# Changing a minibinder against RsfS, residue by residue

The target is ribosomal silencing factor RsfS from Amylolactobacillus.

Target sequence: MNSKDLLKLIVGAVDEKHGEEIIVYDMRGISILSDYVVITNGNSNRQAHAITENVSEKLKEVNYYDFNIEGNKDSNWLLIDAKEVLVNVFTDEAREFYGLEKLWSDAKEIPVAELVD

Starting binder sequence: SSEEIEELFKNAIENAEKMLKKAKEHKGKDPNANKIFKSLIKKILYRLIKYAASKNKPGAKVDLVPIATELASI

Here is the predicted structure of the unmutated complex.
Amino acid sequence: MNSKDLLKLIVGAVDEKHGEEIIVYDMRGISILSDYVVITNGNSNRQAHAITENVSEKLKEVNYYDFNIEGNKDSNWLLIDAKEVLVNVFTDEAREFYGLEKLWSDAKEIPVAELVD
Amino acid sequence: SSEEIEELFKNAIENAEKMLKKAKEHKGKDPNANKIFKSLIKKILYRLIKYAASKNKPGAKVDLVPIATELASI
């Protein structure tokens, strides 16, 4: 599975669980960290965890197990490291507080409409 | 090209330094956030080392010791 197909699967899973304000950065040629970075939020720790769990389930459904998750049901920031796609799931407040988007202001955004069916 | 590789290394170092700064600002406030910052910085460093080794290129002259030292302190 190439990184673009992986990204589409992940964004679809985030969208299915109603991830808010989904932003996708194209990091290729800008950072060695990953090919793509996804940022989204839920309205609570519980929703942020539910989004994260759904991403995990969709990855497992296609036999992709090469990922790690930082955070738990009580976290206001969860990271899914799927190697070439990084997914940051915040609560509203944590998203603003950590300001992770400022780190990648030079990256090109991929419209979410291109990534969902 | 050597210039494209060097630029990739410079951008990655800058990104790691920005993340390290954020991690130090939040140290002790939120252990979960600290774990995430550490994970991302370690990934950058690991990939820089692996890439330099695989290419045997000038990017290897970039000194990663300061970032690795600061990372161990958080």

Every structure and every verdict on binding here comes from computation, not from experiment.

## 1. Asn15 to Met, Ile36 to Tyr, Phe37 to Met

In the starting binder, Asn15 grazes target Ser31, Leu103 and Trp104. Binder Ile36 rests on target Glu70, Trp77, Leu78 and Leu79, and Phe37 on target Trp77 and Tyr98. With all three changed, predicted binding is greatly reduced, so the starting binder remains the current lead. No reliable pose emerges; tyrosine may be too bulky here, but the changes cannot be separated.

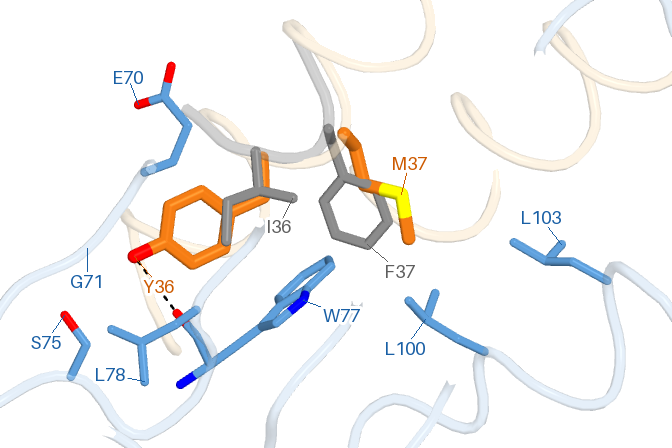
Binder Ile36 to Tyr and Phe37 to Met near target Glu70, Trp77 and Leu100, with old side chains gray, new ones orange and target residues blue. Dashes in these pictures mark polar contacts in a single prediction; the text counts only contacts that most of the models share.

## 2. Asn11 to Thr, Phe37 to Leu, Arg47 to Asn

Binder Asn11 brushes target Ile30, and Phe37 meets target Trp77 and Tyr98. Binder Arg47 lies against target Ile32, hydrogen-bonds to the Ile32 and Leu33 backbone, and forms a salt bridge with Glu84. By the model, this design is far less likely to bind. It cannot be placed with confidence, perhaps partly because asparagine lacks arginine's reach and charge.

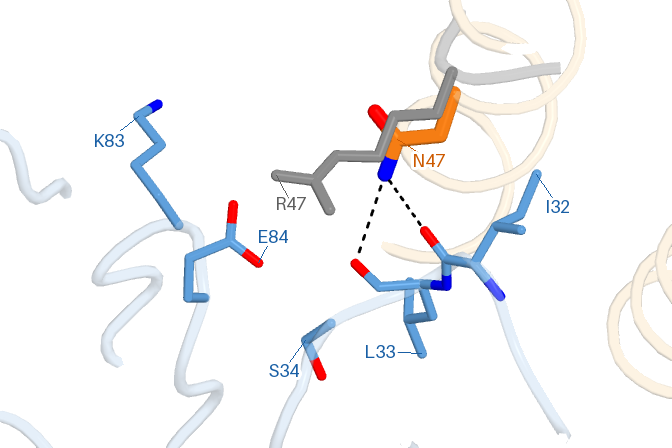
Binder Arg47 to Asn beside target Ile32, Leu33 and Glu84.

## 3. Ile36 to Asp

Binder Ile36 covers the target patch around Trp77 and Leu79. The change is computed to be unfavorable. Aspartate makes no lasting contact, and the binder adopts a different pose. Burying a carboxylate on this largely nonpolar patch, next to acidic target Glu70, is probably costly.

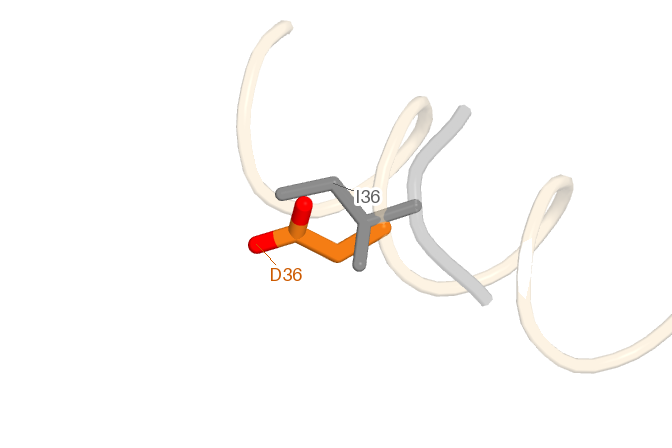
Binder Ile36 to Asp, with the old binder laid onto the new pose and no target residue close enough to draw.

## 4. Asn15 to Thr, Ala23 to Leu, Asn32 to Glu

Binder Asn15 skims target Ser31, Leu103 and Trp104, Ala23 has no regular partner, and Asn32 hydrogen-bonds to the target's Trp77 backbone. Predicted binding is essentially unchanged, and the changes are not kept. Binder Glu32 gives up that bond and Lys43 loses one to target Leu33. New bonds from binder Asn11 and Ser39 to target Ile30 and Glu70, respectively, may compensate.

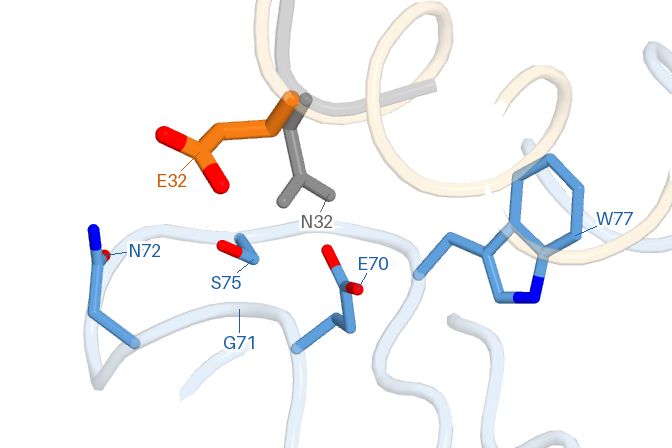
Binder Asn32 to Glu near target Gly71, Asn72, Ser75 and Trp77.

## 5. Met19 to Leu

Met19, on the binder's first helix, leans on target Leu103. Predicted binding is improved, and this design becomes the current lead. Leucine keeps the same partner, while binder Asn32 gains a hydrogen bond to the target's Gly71 backbone. The less flexible leucine may settle more readily, though the local contacts do not explain the gain.

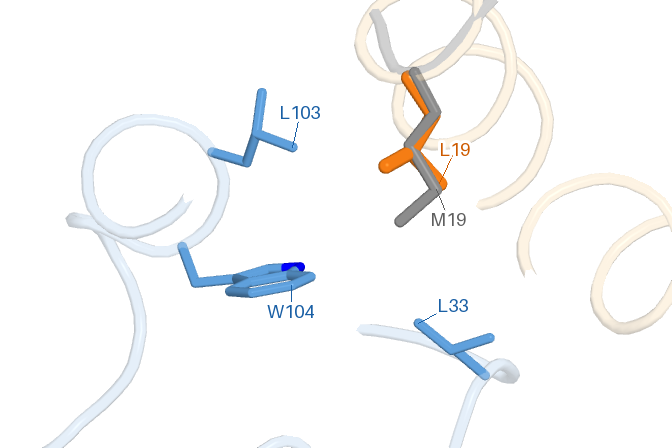
Binder Met19 to Leu with target Leu33, Leu103 and Trp104.

## 6. Lys22 to Leu, Ser39 to Arg, Lys43 to Arg

Binder Lys22 bonds to the target's Tyr98 backbone and touches Leu103; binder Ser39 just reaches target Glu70 and Leu79. Binder Lys43 pairs with target Asp81 and bonds to the Leu33 and Lys83 backbone. The combination is computed to be roughly neutral and is set aside.

Binder Arg39 forms salt bridges with target Glu70 and Asp81, and Arg43 preserves the Asp81 pairing. These may be offset because both arginines approach the positive target Lys83 and the bonds to target Tyr98 and Leu33 disappear.

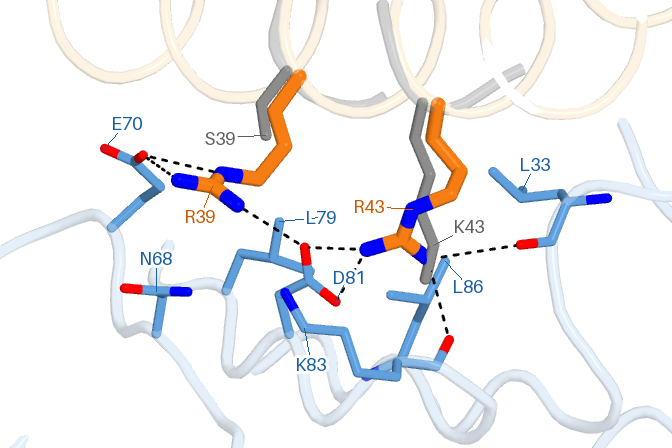
Binder Lys43 to Arg and Ser39 to Arg among target Glu70, Asp81 and Lys83.

## 7. Arg47 to Ile

Arg47, on the binder's second helix, ties the target's Ile32 and Leu33 backbone to Glu84. Predicted binding is sharply reduced. Isoleucine retains only the nonpolar contact with target Ile32, and binder Lys43 loses its backbone bonds too. The target loops probably need arginine's hydrogen-bond donors and charge, which a hydrocarbon cannot supply.

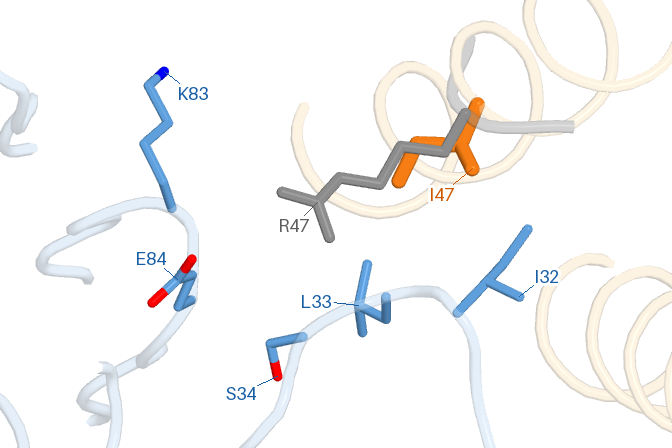
Binder Arg47 to Ile beside target Ile32, Leu33 and Glu84.

## 8. Lys35 to Arg

Binder Lys35 makes only glancing contact with target Glu70. The model finds this design about as likely to bind as the current lead, which stays. Arginine forms a salt bridge with Glu70, but such pairs often gain little when water competes for both charges.

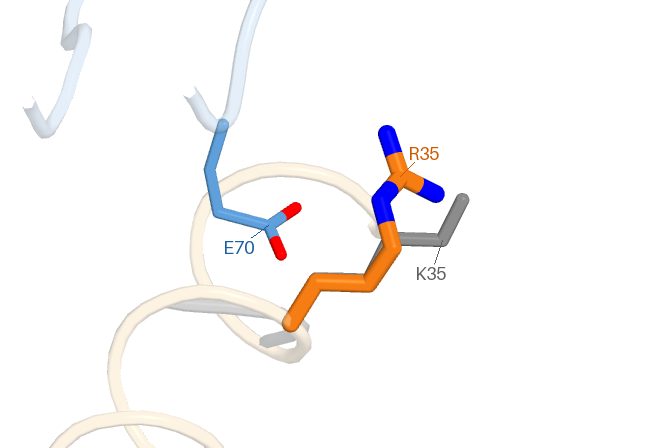
Binder Lys35 to Arg facing target Glu70.

## 9. Ala12 to Met, Leu40 to Met, Tyr51 to Val

Binder Ala12 grazes target Ile32, Tyr51 lies against that same residue, and Leu40 meets target Leu79. Together the changes are computed to be unfavorable. Both methionines gain contacts, Met40 trading target Leu79 for Leu33, Trp77 and Leu86, while Val51 scarcely reaches target Ile32. Losing tyrosine's broad surface may outweigh those gains, but it is not tested alone.

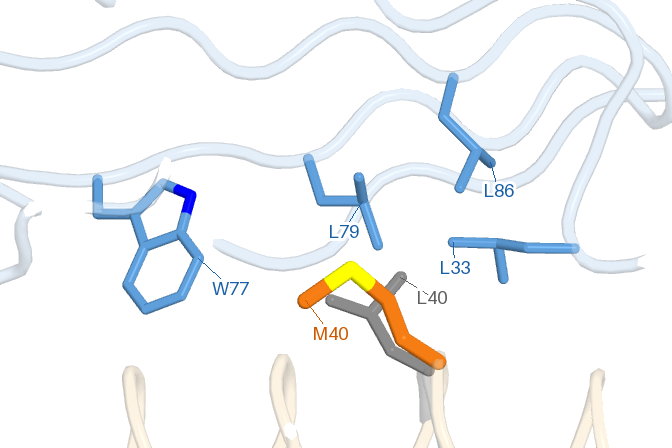
Binder Leu40 to Met among target Leu33, Trp77, Leu79 and Leu86.

## 10. Asn32 to Gly, Ile36 to Val, Leu40 to Ile

Binder Asn32 bonds to the backbone of target Gly71 and Trp77, Ile36 covers the target's Trp77 patch, and Leu40 touches target Leu79. The design is less likely to bind, by the model. Binder Ile40 adds target Leu33 and Leu86, but Gly32 falls out of contact and Val36 misses target Leu78. Thinner packing and glycine's tendency to loosen helices are both plausible causes.

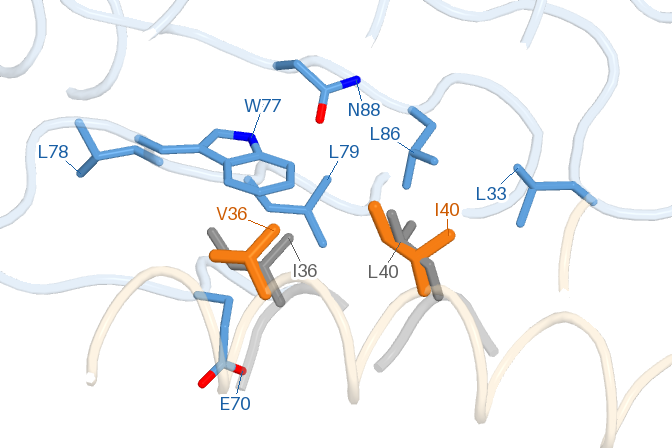
Binder Ile36 to Val and Leu40 to Ile near target Leu33, Trp77, Leu78 and Leu79.

## 11. Phe37 to Leu

Binder Phe37 sits against target Trp77 and Tyr98. Predicted binding is reduced. Leucine holds Trp77 but loses Tyr98, suggesting that a broad ring is better at spanning the two aromatic side chains.

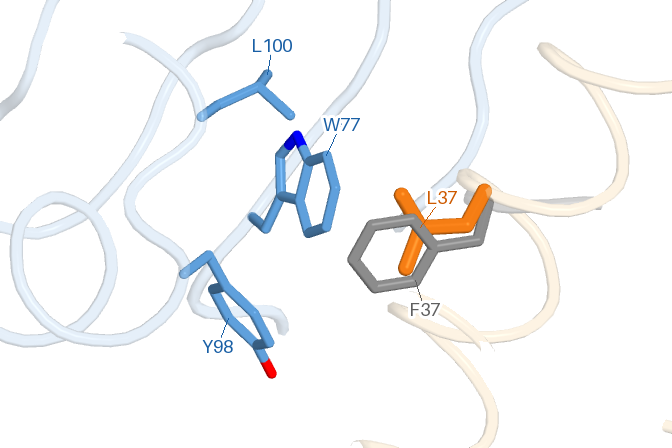
Binder Phe37 to Leu with target Trp77, Tyr98 and Leu100.

## 12. Leu8 to Asp, Lys43 to Tyr, Arg47 to Tyr

Binder Leu8 touches target Ile32, while Lys43 and Arg47 pair with target Asp81 and Glu84. The model rates this design much less likely to bind and gives no dependable pose. Removing both positive charges probably contributes, as may putting an acid beside a nonpolar residue.

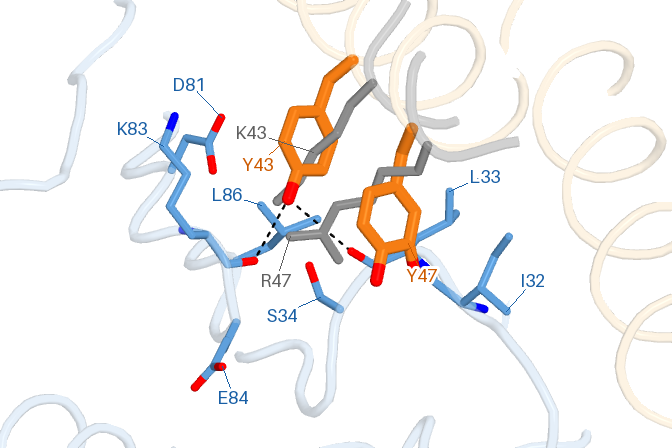
Binder Lys43 to Tyr and Arg47 to Tyr near target Leu33, Asp81 and Glu84.

## 13. Leu40 to Ile

Binder Leu40 rests on target Leu79. Predicted binding is about the same, and leucine stays. Isoleucine also reaches target Leu33 and Leu86, so extra contacts need not bring a benefit. This tolerance points toward binder positions 32 or 36 as the source of the loss in design 10.

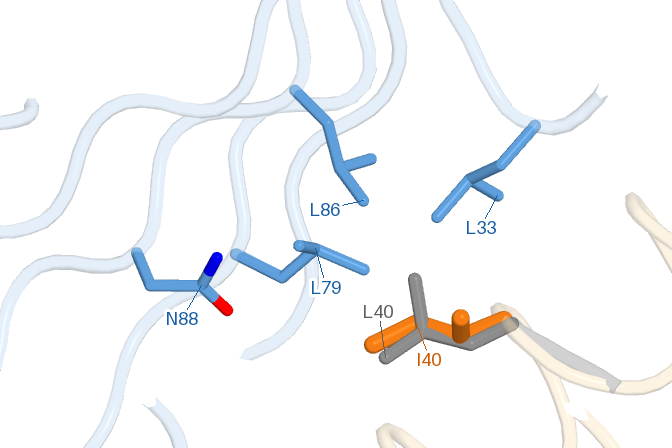
Binder Leu40 to Ile among target Leu33, Leu79 and Leu86.

## 14. Ile36 to Leu, Lys43 to Phe, Leu48 to Pro

Binder Ile36 occupies the target's Trp77 patch, Lys43 pairs with target Asp81, and Leu48 brushes target Ile32. These changes are computed to be strongly unfavorable. No trustworthy pose is available to explain why, but phenylalanine cannot form a salt bridge and proline may disrupt the second helix.

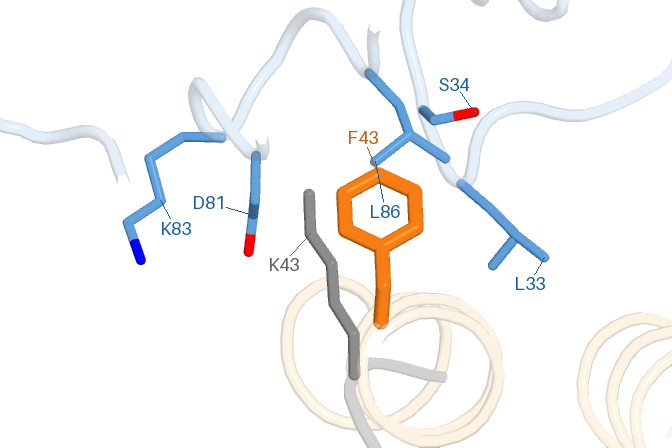
Binder Lys43 to Phe beside target Leu33, Asp81 and Lys83.

## 15. Lys43 to Leu

Binder Lys43 links target Asp81 with the backbone of Leu33 and Lys83. Predicted binding is greatly reduced. Leucine nestles against target Leu33 and Leu86, but the polar links vanish, as does binder Arg47's salt bridge with target Glu84. Nonpolar contact appears a poor substitute for the charged tip.

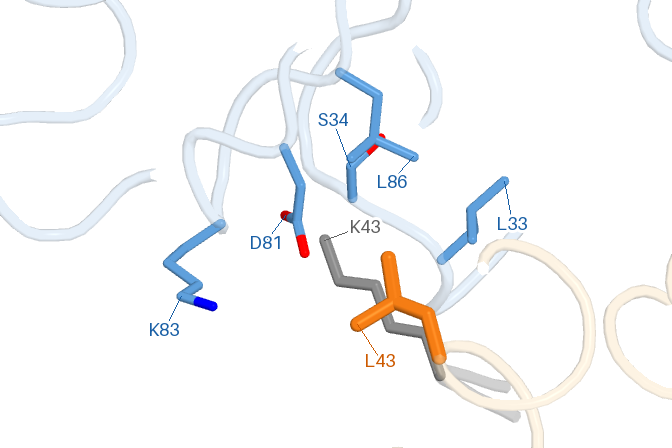
Binder Lys43 to Leu near target Leu33, Asp81 and Leu86.

## 16. Phe37 to Leu, Leu40 to Asn, Arg47 to His

Binder Phe37 contacts target Trp77 and Tyr98, Leu40 meets target Leu79, and Arg47 engages target Ile32, Leu33 and Glu84. By the model, binding becomes far less likely. The pose is uncertain, but Leu37 is already unfavorable alone, asparagine puts a polar group among leucines, and histidine is shorter than arginine and mostly uncharged. Each may contribute.

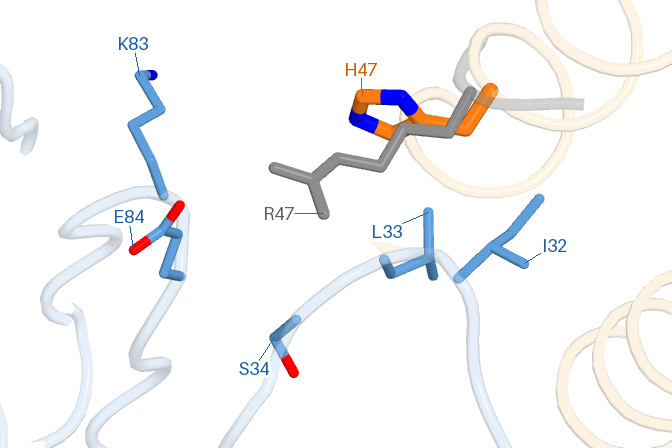
Binder Arg47 to His beside target Ile32, Leu33 and Glu84.

## 17. His26 to Phe, Ile44 to Val, Arg47 to Thr

Binder His26 lies on target Phe97 and Tyr98, Ile44 touches target Leu33, and Arg47 bridges the target's Ile32 and Glu84 loops. The set is computed to be highly unfavorable. Binder Phe26 and Val44 keep the old partners, whereas Thr47 loses the hydrogen bonds and salt bridge. Given design 7, that loss is the likeliest cause.

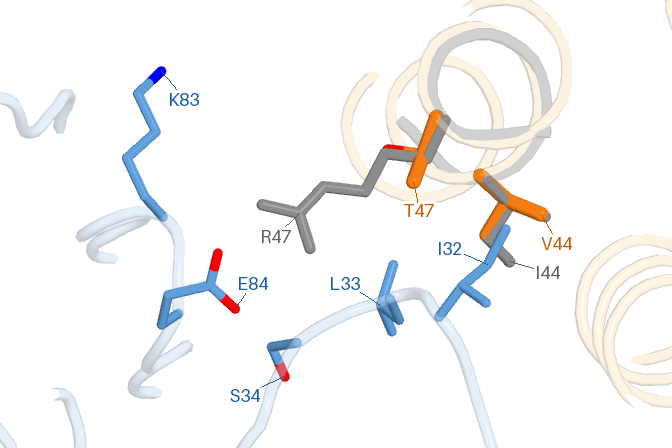
Binder Arg47 to Thr and Ile44 to Val near target Ile32, Leu33 and Glu84.

## 18. Asn32 to Glu, Ser39 to His, Asp63 to Lys

Binder Asn32 bonds to the target's Gly71 and Trp77 backbone, Ser39 grazes target Glu70 and Leu79, and Asp63, on the third helix, has no lasting target contact. This design is more likely to bind, by the model, and becomes the current lead.

Binder His39 hydrogen-bonds to target Glu70 and Asp81 and rests against Leu79. Binder Glu32 only skims the target, and Lys63 makes no steady contact. Histidine bridging the two acids is a plausible explanation, though no design isolates it.

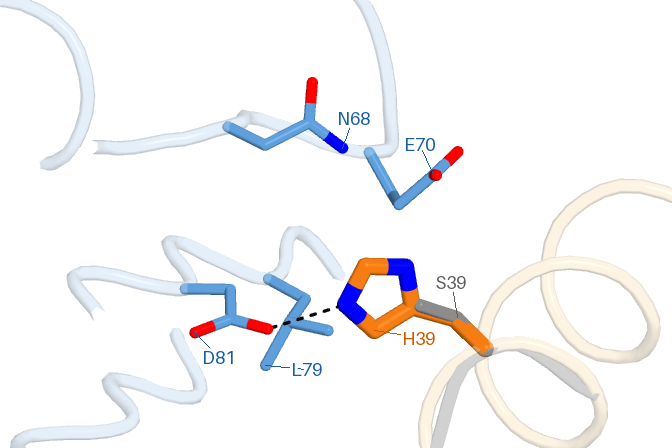
Binder Ser39 to His with target Glu70, Leu79 and Asp81.

## 19. Lys43 to Leu, alongside His39

In the current lead, binder Lys43 still engages target Asp81 and the Leu33 and Lys83 backbone. Predicted binding is reduced, and lysine stays. Leucine again meets target Leu33 and Leu86 without polar bonds. The loss is milder than in design 15, possibly because binder His39 now gives target Asp81 another partner.

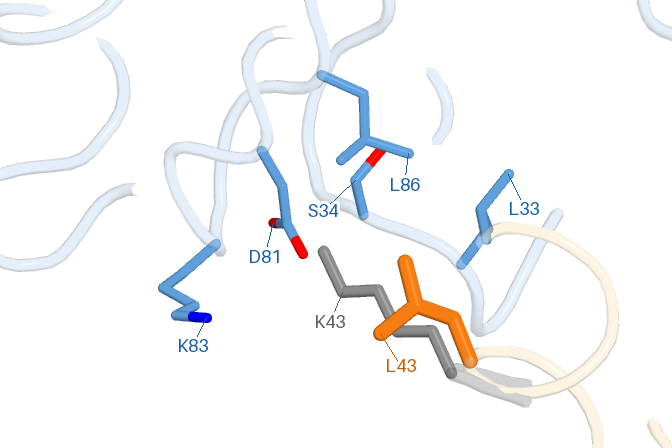
Binder Lys43 to Leu beside target Leu33, Asp81, Lys83 and Leu86.

## The final design and what RsfS wants

Design 18 is the best overall. It carries Met19 to Leu, Asn32 to Glu, Ser39 to His and Asp63 to Lys. Its interface is confidently modelled, and predicted binding is improved over the start.

Final binder sequence: SSEEIEELFKNAIENAEKLLKKAKEHKGKDPEANKIFKHLIKKILYRLIKYAASKNKPGAKVKLVPIATELASI

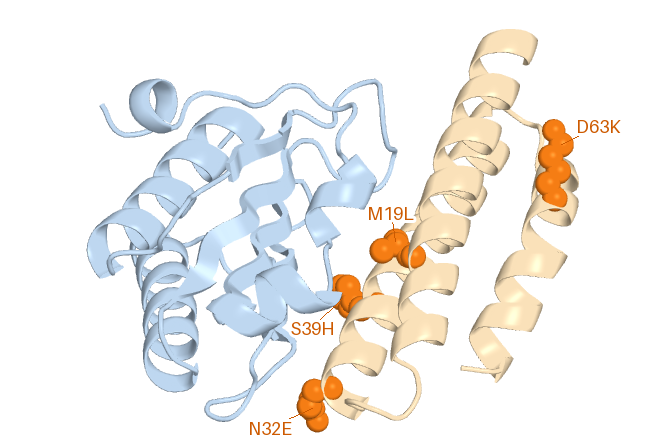
The final complex, with the target pale blue, the binder pale orange and side chains that differ from the start as orange spheres.

The predictions favor a second helix carrying long, positive side chains at binder positions 43 and 47. Lys43 and Arg47 pair with target Asp81 and Glu84 and donate hydrogen bonds to the loop backbones. Arginine appears tolerable at 43, at least in combination, while every design replacing Arg47 fares much worse.

Earlier along that helix, the model prefers nonpolar residues: Ile36 over target Trp77 to Leu79, aromatic Phe37 against target Trp77 and Tyr98, and leucine or isoleucine at binder position 40. Histidine at 39 looks well suited to target Glu70 and Asp81, although its benefit is seen only alongside other changes. On the first helix, leucine is favored over methionine at 19, facing target Leu103.

The predictions argue against uncharged residues at binder positions 43 and 47, an acid at 36 and loss of the ring at 37. Glycine and proline in the second helix are also suspect, though neither is tested alone.